# Mutational analysis of a nanobody designed against the ATP synthase epsilon chain

The target is the ATP synthase epsilon chain from Planctomycetota.

Target sequence: MAGLRCIVVTPERKVLEETADAVTVPLPDGELGIYPLHAPLIGRLGAGELRVRQGEKLRRFYVEGGFVEVLNDVVSVVTTRALTVRELAPDVLHQQLEQVIQTRAAGDEAIAERNAQAARLRAMLRIARRGE

Starting nanobody (VHH), numbered sequentially: QVQLVESGGGLVQAGGSLRLSCAASGFTSKINIMGWYRQAPGKQRELVAAISKDGGTDYADFVKGRFTISRGNAKNTVYLQMNSLSVEDTAVYYCATLGEDRGTSDFDLYWGQGTQVTVSS

All structures and binding outcomes described here are predicted computationally, and none is measured.

## Trial 1: D58E

Binder D58, in CDR2, forms a salt bridge with target R44 and rests against target F67. Predicted affinity increases with D58E, and the variant becomes the parent. E58 gives up those contacts and lies on target I42 and G43, suggesting that packing here can outweigh the ion pair.

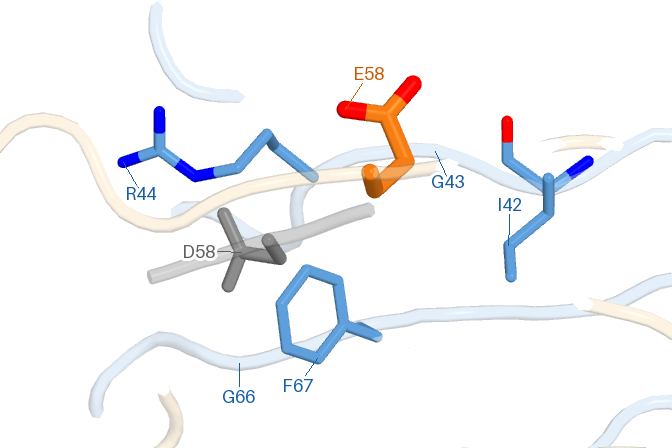
D58E with target I42, G43, R44, G66 and F67, showing the old side chain in gray, the new one in orange and target residues in blue. Dashes in these pictures mark polar contacts in a single prediction; the discussion ignores those that don't recur across predictions.

## Trial 2: L98F and L109Y

Two CDR3 leucines become aromatic: L98, which grazes target S76 and V78, and L109, which contacts target V9. The variant ranks far lower than the parent and is dropped. No reliable binding mode emerges. The rings may be too bulky, although neither mutation can be blamed individually.

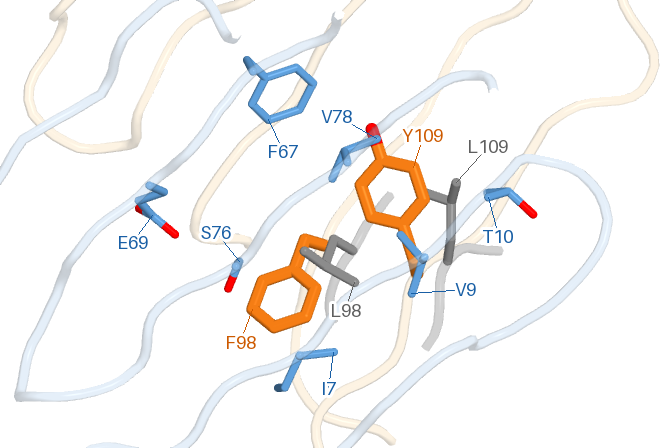
L98F and L109Y with target I7, V9, T10, F67, E69, S76 and V78.

## Trial 3: I33F

In CDR1, binder I33 lies against target E69. I33F ranks about level with the parent, which is retained. F33 contacts target F67 and V78 instead, and binder N32 gains a hydrogen bond to target E69. The hydrophobic surface apparently accommodates a ring without rewarding it.

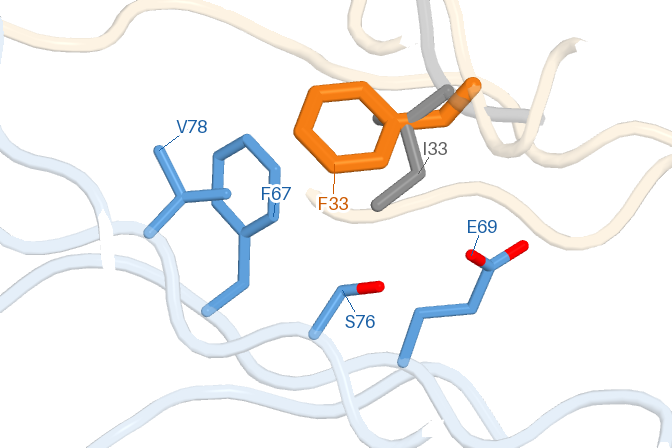
I33F beside target F67, E69, S76 and V78.

## Trial 4: I33R

I33R replaces the same isoleucine, next to target E69, with a positively charged residue. Predicted affinity decreases sharply, and I33 stays. The complex cannot be modelled with confidence. Despite the nearby acid, the site may be too hydrophobic to repay stripping water from arginine.

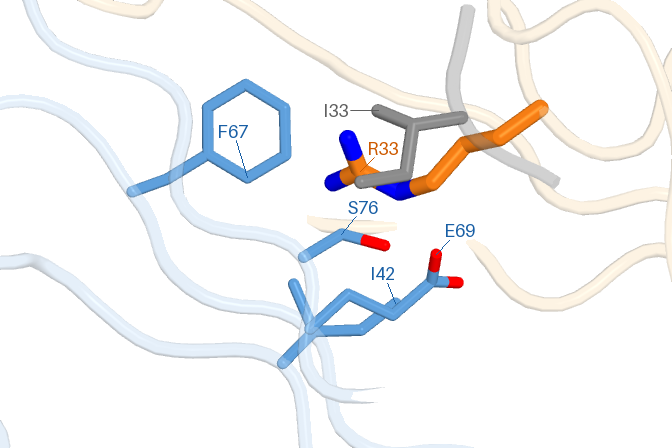
I33R with target I42, F67, E69 and S76.

## Trial 5: E58V

Binder E58, which rests on target I42 and G43, becomes a short, branched valine. The variant is superior by the score and becomes the parent. V58 keeps both contacts and adds target R44 and F67. A compact nonpolar side chain probably fits this largely hydrophobic patch better than a carboxylate does.

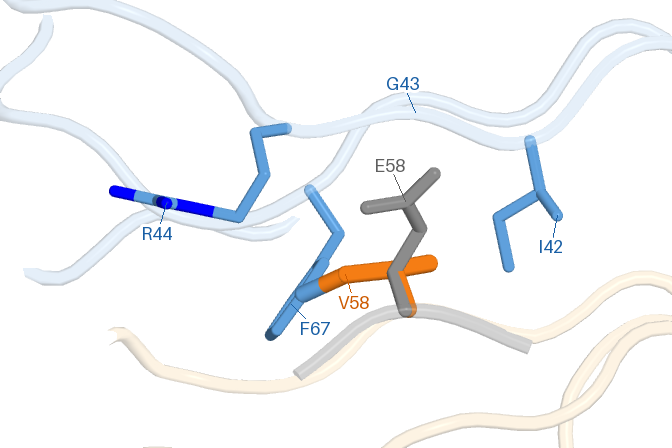
E58V among target I42, G43, R44 and F67.

## Trial 6: I51V and S52W

These mutations alter adjacent CDR2 residues: I51 has only marginal contact with target I42, while S52 sits against target I42 and E69. The pair is far inferior by the score and is discarded. The binder has no dependable placement. Crowding by tryptophan is plausible, but its effect is not separated from that of I51V.

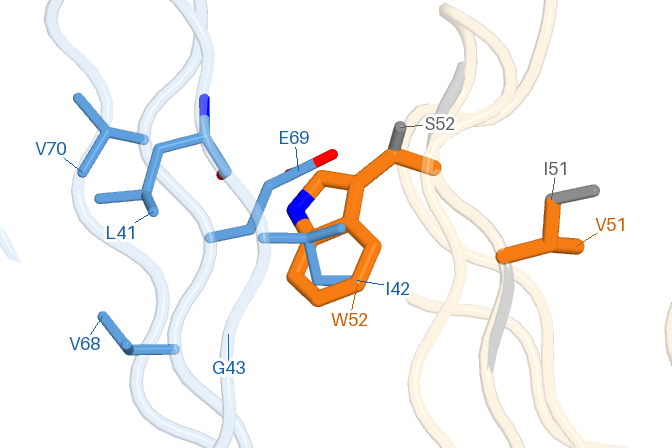
I51V and S52W, laid onto the parent's pose, with target L41, I42, G43, V68, E69 and V70.

## Trial 7: G56R

G56R adds a long, charged side chain to a CDR2 glycine that just brushes target I42. Predicted affinity is essentially unchanged, so G56 remains. R56 reaches target P40 and L41, while binder S52 loses contact with target I42. The gain and loss may cancel.

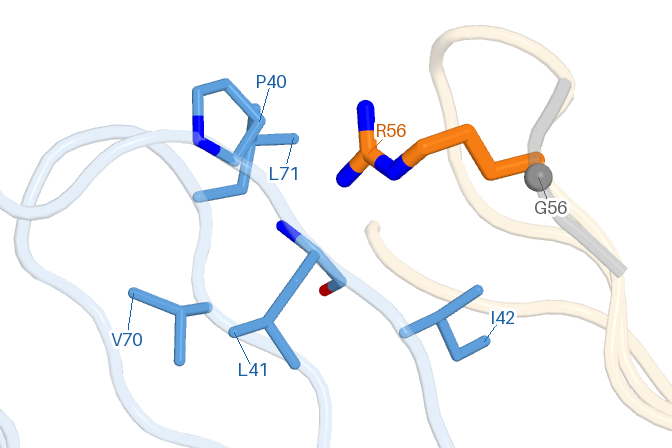
G56R near target P40, L41, I42, V70 and L71.

## Trial 8: S52I and G56I

Isoleucine replaces both binder S52, which contacts target I42 and E69, and binder G56, which scarcely reaches target I42. This design ranks much lower and is not kept. Its docking is uncertain. Added bulk may keep CDR2 from settling against the target, with either mutation or both responsible.

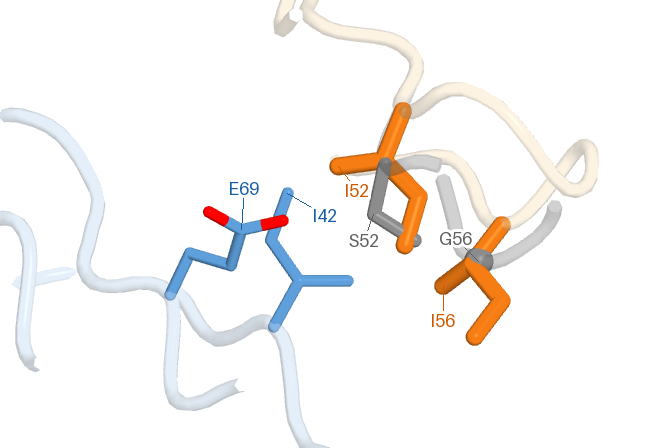
S52I and G56I with target I42 and E69.

## Trial 9: D108Y

Binder D108, in CDR3, leans on target K14. By the score, D108Y is comparable to the parent, and it is not adopted. Y108 forms hydrogen bonds to the backbone of target E12 and R13 and lies along target R13 and K14. However, binder D106 loses its salt bridge to target K14, which may offset the additions.

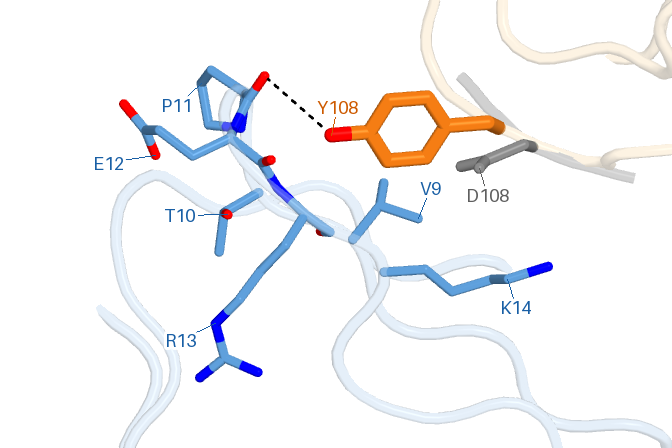
D108Y alongside target V9, T10, P11, E12, R13 and K14.

## Trial 10: S52K

S52K puts lysine in place of the binder serine that adjoins target I42 and E69. A large decrease in predicted affinity follows, and the parent stands. K52 touches the same residues without forming a salt bridge to target E69. It probably brings bulk and charge into a confined space with little compensation.

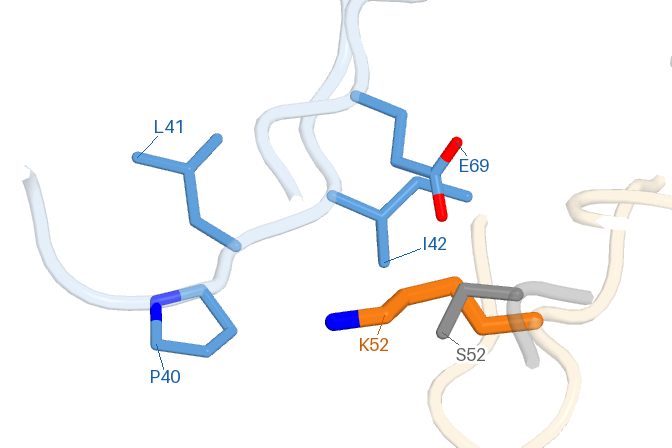
S52K with target P40, L41, I42 and E69.

## Trial 11: S52M

Binder S52, against target I42 and E69, next becomes a flexible, uncharged methionine. The variant ranks lower and is set aside. M52 retains both contacts and extends to target P40. Since a neutral residue also loses ground, size seems to matter here, even when it brings additional contact.

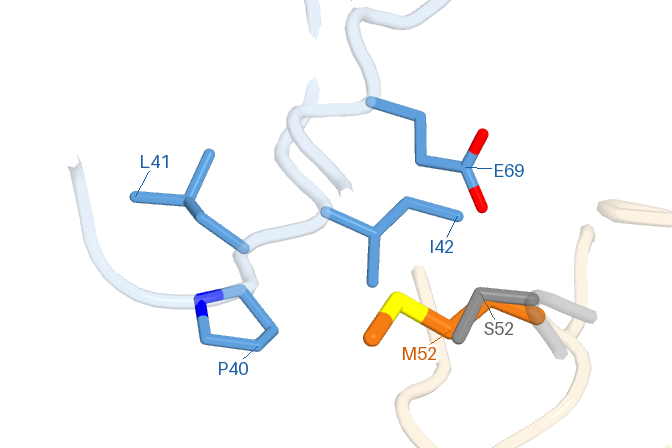
S52M beside target P40, L41, I42 and E69.

## Trial 12: D108E

D108E lengthens the binder acid that rests on target K14. The result is inferior by the score, so D108 is retained. E108 forms a salt bridge with target K14, and binder F107 gains contact with target R5 and a backbone hydrogen bond to target E17. These apparently favorable contacts do not explain the decrease.

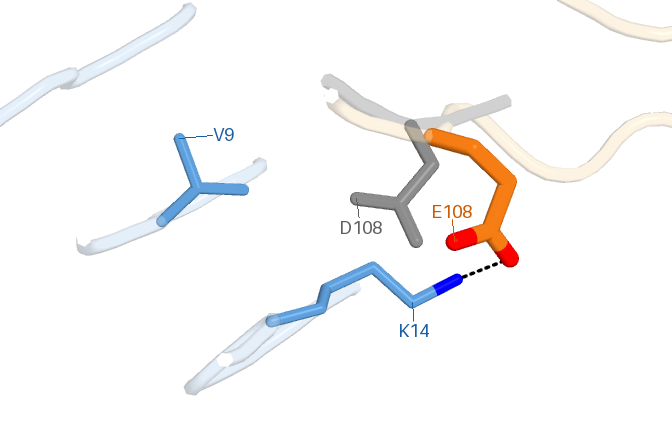
D108E with target V9 and K14.

## Trial 13: S52F

S52F introduces an aromatic ring where binder S52 meets target I42 and E69. Predicted affinity decreases steeply, and serine is kept. Modelling yields no trustworthy arrangement of the chains. A large residue at this position alone is enough to unsettle the model, consistent with limited room.

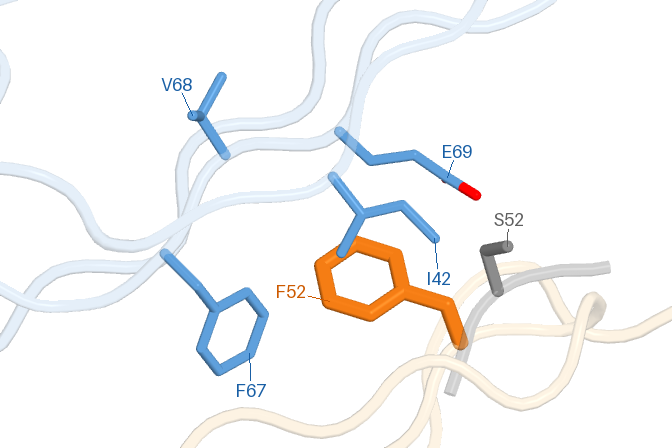
S52F near target I42, F67, V68 and E69.

## Trial 14: L109K

Binder L109 makes a hydrophobic contact with target V9, and L109K places a charge there. The variant ranks far below the parent and is discarded. No convincing complex is obtained. Lysine likely matches this nonpolar strand surface poorly, because its amino group needs water or a polar partner.

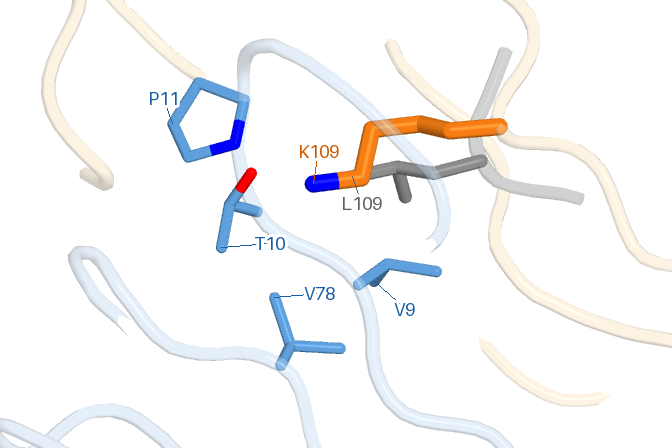
L109K with target V9, T10, P11 and V78.

## Trial 15: V58M

Binder V58, nestled among target I42, G43, R44 and F67, becomes the longer methionine. Predicted affinity decreases, and valine stays. M58 loses target I42 while keeping the other contacts. Hydrophobicity alone appears insufficient, and valine's branched shape may fit more closely.

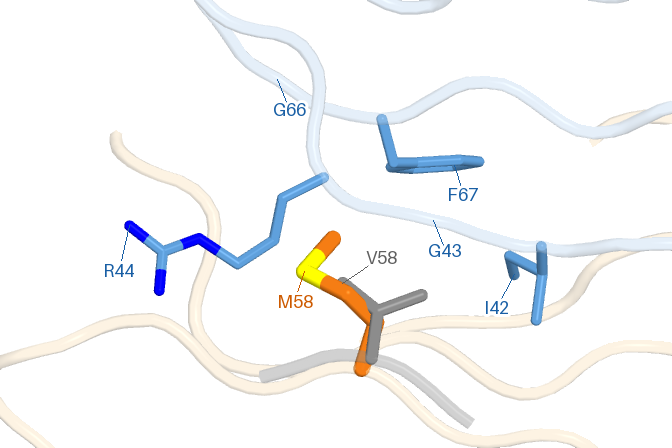
V58M among target I42, G43, R44, G66 and F67.

## Trial 16: I33V and F107Y

Binder I33 contacts target E69, while F107, in CDR3, lies on target I7 and makes a backbone hydrogen bond to target K14. With I33V and F107Y together, the design ranks higher and becomes the parent. V33 touches target I42, F67 and E69, Y107 preserves the phenylalanine's contacts, and binder framework residue L47 gains contact with target G66. The smaller valine may let the binder sit closer, but neither mutation is tested alone, so the credit cannot be assigned.

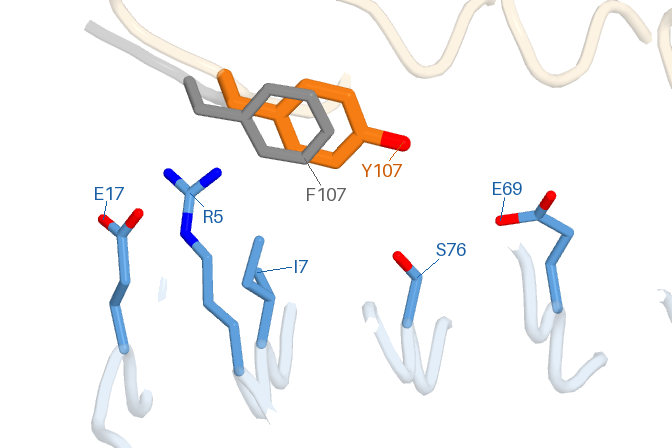
F107Y with target R5, I7, E17, E69 and S76.

## Trial 17: D108N

D108N removes the charge from the binder aspartate lying against target K14. The ranking hardly moves, and the parent is kept. N108 maintains that contact, while binder L47 no longer reaches target G66. A negative charge at this position seems dispensable.

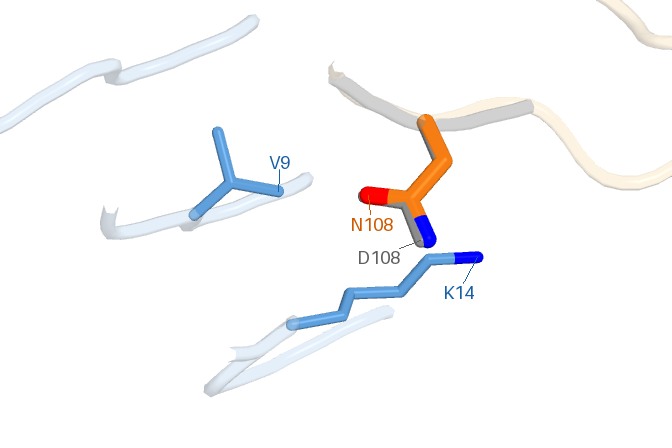
D108N beside target V9 and K14.

## Trial 18: D106N

In CDR3, binder D106 forms a salt bridge with target K14 but also sits near the like charge of target E17. D106N leaves predicted affinity about the same and is not carried forward. N106 makes a hydrogen bond to target K14. Relief from repulsion may balance the loss of the ion pair.

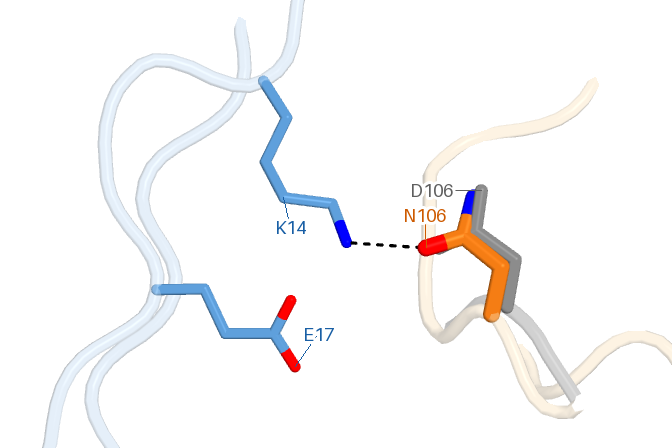
D106N with target K14 and E17.

## The design with I33V, D58V and F107Y

The best design overall comes from trial 16 and carries I33V, D58V (by way of glutamate) and F107Y. It ranks far higher than the starting nanobody, and its interface is predicted with confidence.

Final sequence: QVQLVESGGGLVQAGGSLRLSCAASGFTSKINVMGWYRQAPGKQRELVAAISKDGGTVYADFVKGRFTISRGNAKNTVYLQMNSLSVEDTAVYYCATLGEDRGTSDYDLYWGQGTQVTVSS

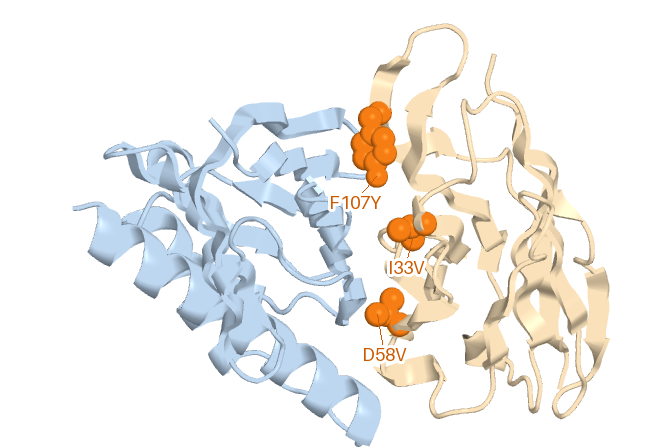
The whole final complex, with the target in pale blue, the binder in pale orange and side chains that differ from the start as orange spheres.

The predictions favor compact binder side chains against the target surface around I42 and F67. Valine is the best residue tried at binder position 58, where it finally contacts target I42, G43 and R44. Position 33 suits a nonpolar residue, with valine favored in combination with Y107, and position 52 does best as the small serine. Around them, binder L47 and A50 contact target F67, and binder K53 contacts target L71. Target R44 takes a backbone hydrogen bond from binder Y59 and a salt bridge from binder D61.

Toward the target's N terminus, the models favor retaining hydrophobic contacts: binder Y107 on target I7, binder L109 on target V9 and V78, and the untested binder W111 on target P11. Binder positions 106 and 108, beside target K14, each accept aspartate or asparagine.

The predictions disfavor larger residues at binder position 52, positive charge at 33 or 109, acids or methionine in place of V58, glutamate at 108, and paired aromatics at 98 and 109. Overall, they reward close nonpolar fit more consistently than added salt bridges or hydrogen bonds.